The target is a bacterial PTS EIIB type-3 domain-containing protein.

Target sequence: MKKICWIFSINVRGMAPFGYSTTMNFRQAKLFQEKIKSLLPAEIETQFISYDISSNDIPAADLLIFNDMDSNYLSEEIKKQGIAVSFKDMVSGNTTVIKKTILNALNLGGI

Starting binder sequence: DFYEANYRFFQELRGKSYEEQRRLARRFYERQIREAKSEDMRDINRILYGQTLEYIREEAENQ

Modelled complex:
Amino acid sequence: MKKICWIFSINVRGMAPFGYSTTMNFRQAKLFQEKIKSLLPAEIETQFISYDISSNDIPAADLLIFNDMDSNYLSEEIKKQGIAVSFKDMVSGNTTVIKKTILNALNLGGI
Amino acid sequence: DFYEANYRFFQELRGKSYEEQRRLARRFYERQIREAKSEDMRDINRILYGQTLEYIREEAENQ
Repeated sequence: MKKICWIFSINVRGMAPFGYSTTMNFRQAKLFQEKIKSLLPAEIETQFISYDISSNDIPAADLLIFNDMDSNYLSEEIKKQGIAVSFKDMVSGNTTVIKKTILNALNLGGI
Repeated sequence: DFYEANYRFFQELRGKSYEEQRRLARRFYERQIREAKSEDMRDINRILYGQTLEYIREEAENQ
């Protein structure tokens, strides 16, 4: 069983969460998350989180994912351990490209 | 800053009428597209504009 943890939004101290949800309503964010889960193999567990950037914690997972627009807010440790996905692909609904990126990062691109 | 601009915009929408929200959205996204520094950012803002208009319309219909 592989586990994915997707930093879907970031909390900046004293401000509302930034990220995909800052630019989209809750319903659209939920639809995107459900679409991603439906495209991935059932043996992959996918968790979408809101990450507090003041935290020293690294989320436990086989793969960390963040959107490329968040790069300036995330630590180098997270960025070294994770992969960036295109924010443009997220908002345009290009989930097939995102699926391929995820599977390749998990060494599942041939399966 | 992209996220800060969007945060302020959505705060400004709160409490406004449907027509006022549409005018604010048009002004905001036209500015964001005009000031964008890449074609990707222009495309992102065009997509978000359409999605924000849908959100505004759906909220008005559910009120």

All structures and binding effects here are computational predictions, not experimental measurements.

Relative to the starting design, L48W with Q51M makes the binder a poorer predicted partner for the target. Both positions lie in the binder's third helix. L48 rests against the target's V91, and tryptophan also reaches Y20, M24, N25 and F87. Methionine keeps Q51's contact with the target's M24 and Q28 but cannot form its hydrogen bond to the V91 backbone. The lost bond or the ring's bulk may outweigh the wider contact, and the starting sequence remains the working design.

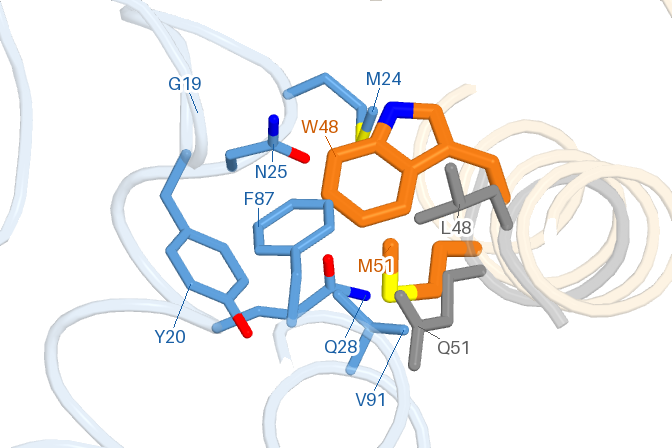
L48W and Q51M near the target's M24, Q28, F87 and V91, with old side chains in gray, new ones in orange and target residues in blue. Here and below, any dashes link polar atoms that lie close in one sampled model; only those that persist from model to model count as bonds in the text.

For D1I with I44W, the prediction is greatly reduced binding. D1, at the binder's N-terminus, hydrogen-bonds to the target's Y73, which an isoleucine side chain cannot do. I44, in the third helix, nestles against the target's F87, K88 and V91, where tryptophan may be too large. The mutant cannot be placed reliably on the target, so both explanations are tentative.

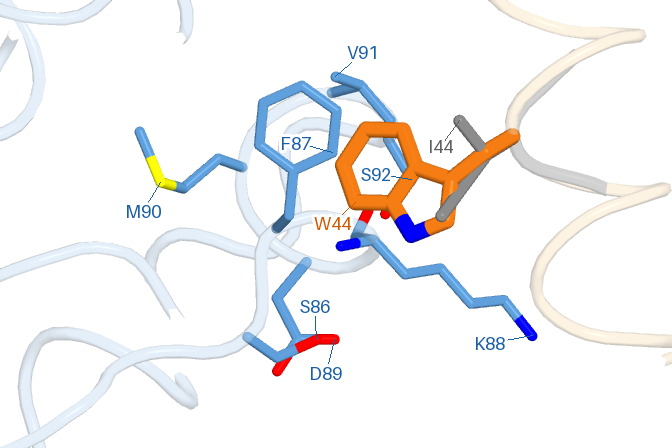
I44W, overlaid on the earlier design's pose, near the target's F87, K88 and V91.

Against the target, the Y7F mutant is predicted to perform on par with the working design. Y7, in the first helix, touches the target's A16. Phenylalanine keeps that contact and adds the target's F18. The hydroxyl appears dispensable, but removing it brings no advantage, and Y7 stays.

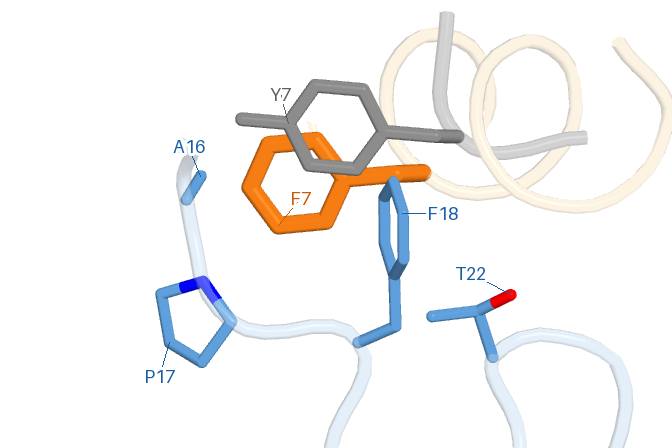
Y7F beside the target's A16, P17 and F18.

In the model, M41K with Y55I renders the binder less sticky toward the target. M41, in the third helix, lies against the target's M69, whereas lysine finds no lasting partner. Farther along that helix, isoleucine preserves Y55's contact with the target's N25. The binder's F2 also loses touch with the target's F87. Replacing a nonpolar contact with a charge is a plausible cause, although Y55I may contribute.

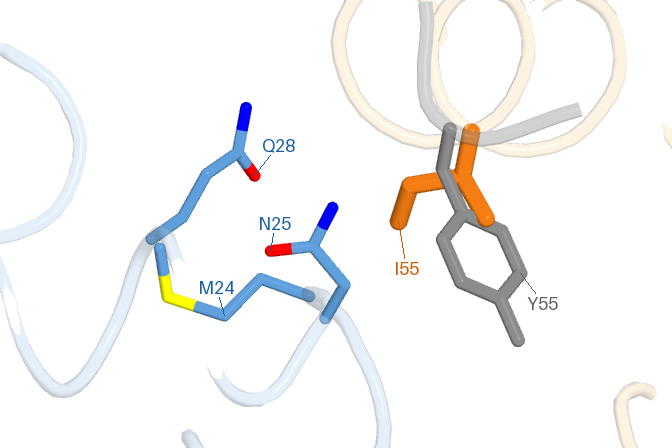
Y55I near the target's M24, N25 and Q28.

Relative to the working design, D1E with L48F makes a far poorer predicted binder. Glutamate retains D1's charge but lengthens the side chain that bonds to the target's Y73. Phenylalanine puts a rigid ring where L48 meets the target's V91. No dependable pose emerges, though this setback and the earlier one involving L48W suggest limited room at position 48.

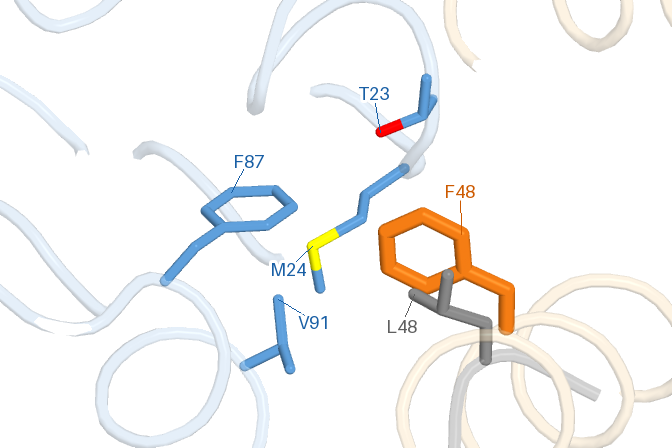
L48F among the target's T23, M24, F87 and V91.

Combining D40K, I44N and L48F sharply reduces predicted binding. D40, in the third helix, forms a salt bridge with the target's K88, which lysine would be expected to repel. Asparagine puts a polar amide in I44's place beside the target's F87 and V91, and position 48 again carries a ring. The mutant's placement is uncertain, and any of these mutations could be responsible.

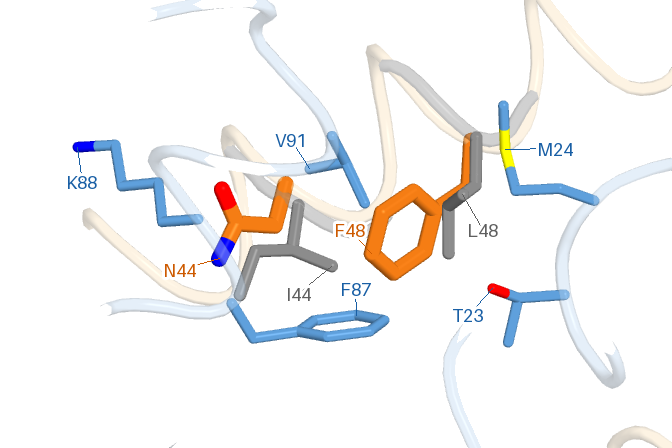
I44N and L48F, overlaid on the earlier design's pose, near the target's F87, K88 and V91.

The mutant carrying Y3D, F10L and Y55F is predicted to perform worse than the working design. Y3, in the first helix, covers the target's F18 and G19 and hydrogen-bonds to N67 and D70. Aspartate instead touches the target's Y20 and bonds to Y73. The binder's F10 only grazes the target's T22 and T23, while leucine settles against T23. F55 keeps the target's N25 and adds R27.

Nearby, the binder's F2 trades the target's M69 and F87 for Y20, and the binder's M41 loses M69. A small acid may be a poor substitute for a ring so close to the target's acidic D70, but its effect is not isolated.

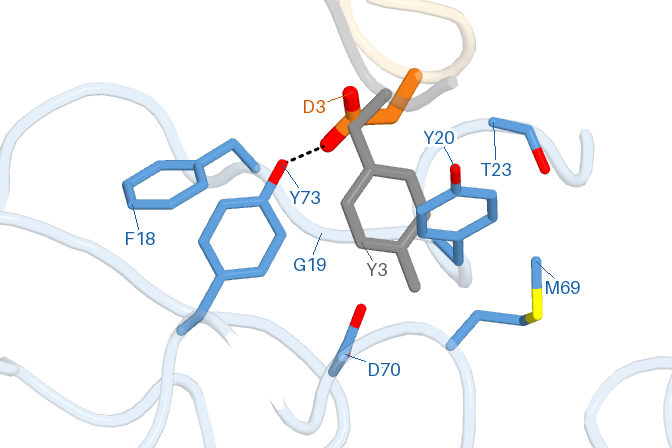
Y3D near the target's F18, Y20, D70 and Y73.

N6S with Y55F leaves the binder no more or less sticky in the prediction. Serine maintains N6's contact from the first helix to the target's T23, and phenylalanine maintains Y55's contact with the target's N25. Neither the amide nor the hydroxyl seems essential, which also makes Y55F a less likely cause of the preceding setback. The working design is unchanged.

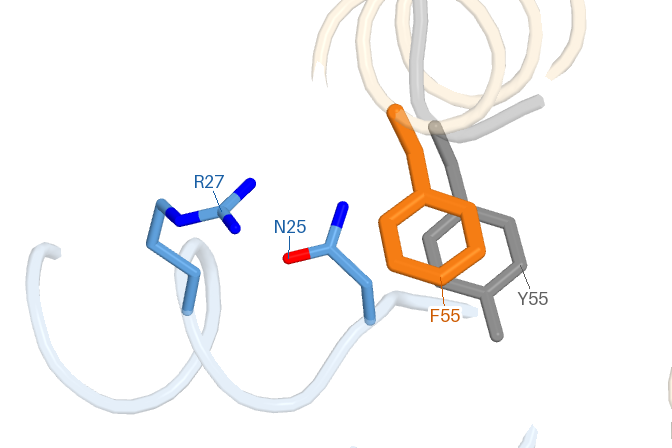
Y55F beside the target's N25 and R27.

Relative to the working design, D43R makes a much poorer binder by prediction. D43 lies about one helical turn from D40 and shares its salt-bridge partner, the target's K88. Arginine reverses the charge, and the complex no longer has a trustworthy pose. Because this mutation stands alone, it gives clear evidence that position 43 matters, most likely through attraction to that lysine.

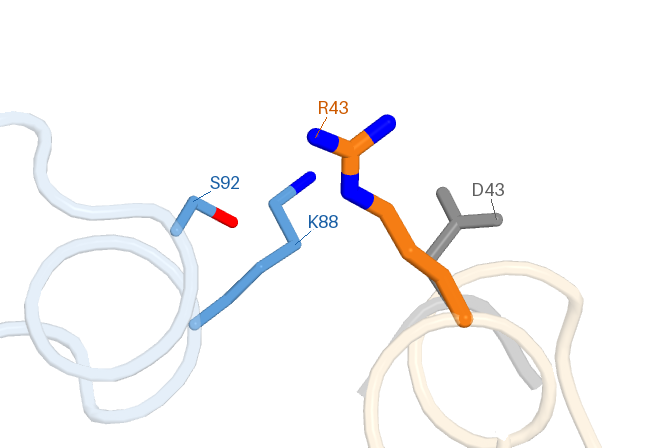
D43R near the target's K88 and S92.

The computed effect of N6D with D40E is reduced binding. Aspartate introduces a charge where N6 touches the target's T23. Glutamate keeps D40's charge but carries it farther from the backbone, perhaps spoiling the fit to the target's K88. Without a reliable pose, the cause remains open, but even conservative-looking mutations can carry a cost.

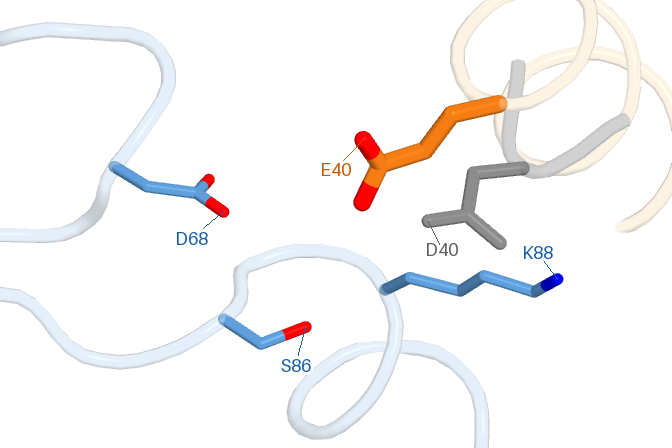
D40E near the target's D68, S86 and K88.

Against the target, the E58A mutant is expected to perform much like the working design. E58, late in the third helix, forms a salt bridge with the target's R27, while alanine makes no persistent contact. This bridge apparently contributes little, perhaps because water competes for both charges. E58 is retained.

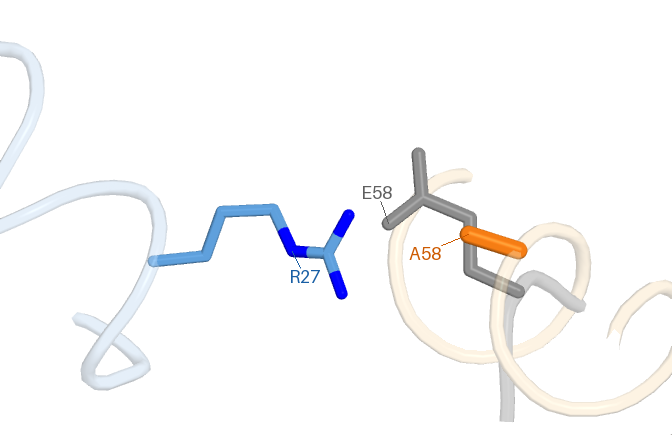
E58A and the target's R27.

Y3R with L48I leaves the binder about as sticky as before in the model. Arginine replaces Y3's hydrogen bonds with a salt bridge to the target's D70 and lies against the target's I10, F18 and Y73. Isoleucine shifts position 48 from the target's V91 to F87, and the binder's E4 picks up the target's M15. A long cation and a leucine-sized side chain seem acceptable, although opposing effects could cancel. Neither is adopted.

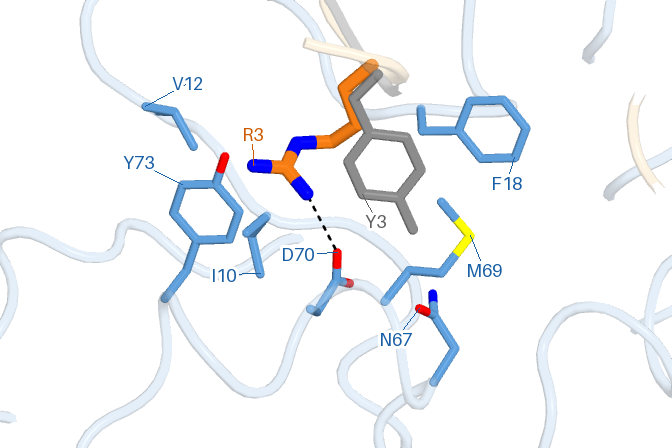
Y3R near the target's I10, F18, D70 and Y73.

Relative to the working design, Q51N makes a better predicted binder. Q51 touches the target's M24 and Q28 and hydrogen-bonds to the V91 backbone. With asparagine, the interaction seen is a hydrogen bond from the binder's backbone to the target's Q28, and the binder's Y3 also gains contact with the target's D70. The shorter side chain may let the helix sit more comfortably, though the contacts do not fully explain the gain. Q51N enters the working design.

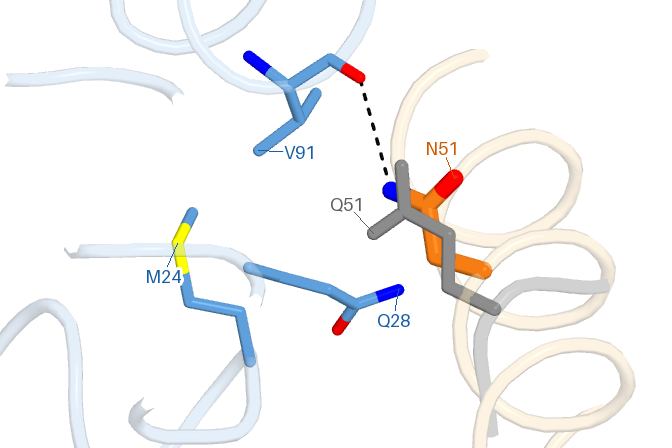
Q51N near the target's M24, Q28 and V91.

For N6H, the prediction is essentially no effect on binding. Histidine touches the target's T23 just as asparagine does. Together with the serine result, this suggests that position 6 accepts neutral polar side chains of different sizes. The working design keeps N6.

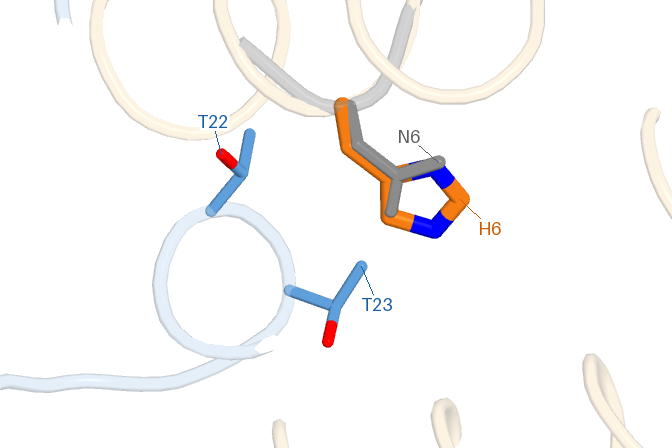
N6H beside the target's T22 and T23.

The mutant with Y3F and Y55D is predicted to outperform the working design. Phenylalanine keeps Y3's contacts with the target's F18, G19, T23 and Y73 and adds Y20, while giving up M69 and the hydrogen bond to D70. Y55 merely touches the target's N25, but aspartate hydrogen-bonds to N25 and Q28 and forms a salt bridge with R27.

The surroundings adjust too. The binder's F2 and M41 meet the target's Y20, and its F10 reaches the target's N25. The binder's D1 releases the target's Y73, and F2 leaves the target's M69 and F87. A nonpolar ring plausibly suits the aromatic patch, and an acid the polar, positively charged one. Their contributions cannot be separated, and both are carried forward.

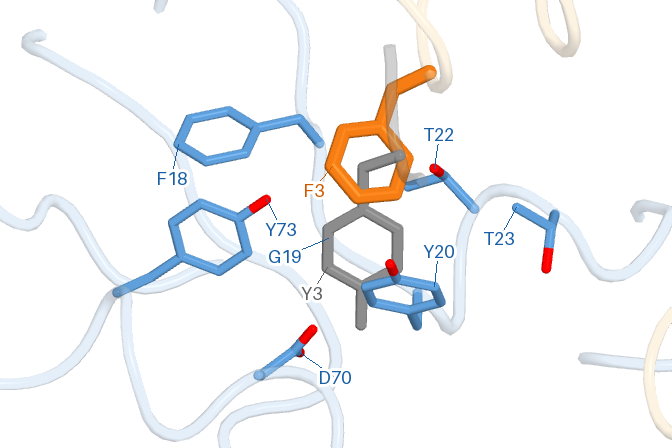
Y3F among the target's F18, G19, Y20, T23 and Y73.

In this new background, N6H makes the binder neither more nor less sticky by prediction. Histidine again takes over the contact with the target's T23. A hydrogen bond appears between the binder's T52 and the target's Q28, but brings no evident benefit, so N6 stays.

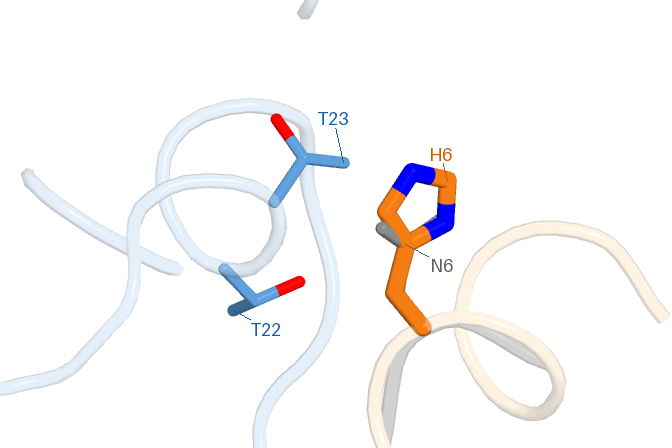
N6H near the target's T22 and T23.

Relative to the working design, F2L, N6H and T52Q together make a better predicted binder. In the first helix, leucine keeps F2's contact with the target's Y20 but drops T23, which H6 touches as N6 did. In the third helix, T52 hardly reaches the target's N25, whereas the longer glutamine hydrogen-bonds to it. The binder's D55 meanwhile loses the target's Q28. Since N6H alone is neutral, the new bond or a better fit at position 2 is the likelier source of the gain. All three mutations are kept.

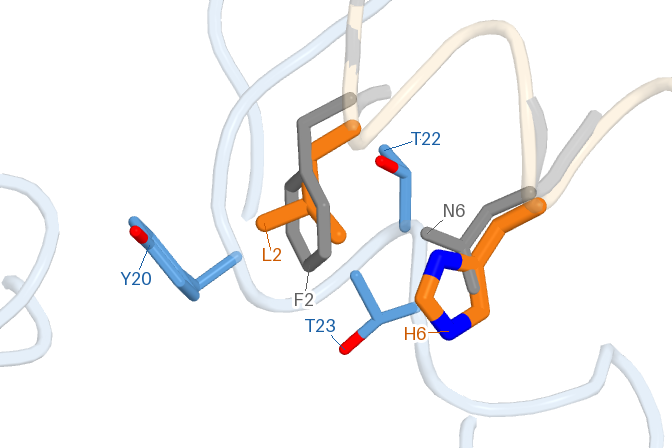
F2L and N6H near the target's Y20, T22 and T23.

The best design overall carries F2L, Y3F, N6H, Q51N, T52Q and Y55D. It is predicted to bind far better than the starting design, and its interface is modelled with confidence.

Final binder sequence: DLFEAHYRFFQELRGKSYEEQRRLARRFYERQIREAKSEDMRDINRILYGNQLEDIREEAENQ

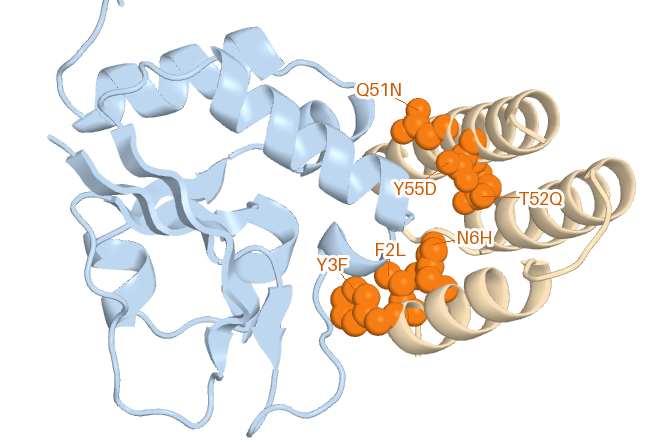
The whole final complex, with the target in pale blue, the binder in pale orange and side chains that differ from the start as orange spheres.

The predictions favor a binder that meets this target with nonpolar side chains flanked by well-placed acids and amides. In the binder's first helix, L2 and F3 cover the target's Y20, with F3 extending over F18, G19, T23 and Y73, while F10 lies along the target's T23, M24 and N25. In the third helix, M41 meets the target's Y20 and M69, and I44, I47 and L48 together cover the target's F87 and V91. Moderately sized aliphatic side chains appear to suit this stretch.

Among polar residues, the predictions favor aspartates at binder positions 40 and 43, facing the target's K88. They also favor asparagine at 51, which in the final model touches the target's Q28 and hydrogen-bonds to the V91 backbone. Glutamine at 52 and aspartate at 55, each introduced alongside other mutations, complement the target's N25, with D55 also pairing with R27. Binder positions 6, 7 and 58 tolerate some variation.

The clearest thing to avoid is a positive charge at binder position 43. Mutants with large rings at 44 or 48, asparagine at 44, lysine at 40 or 41, glutamate at 40, methionine at 51, aspartate at 3 or 6, or a replacement for D1 also fare worse in the predictions, though always in combinations that leave the individual cause uncertain.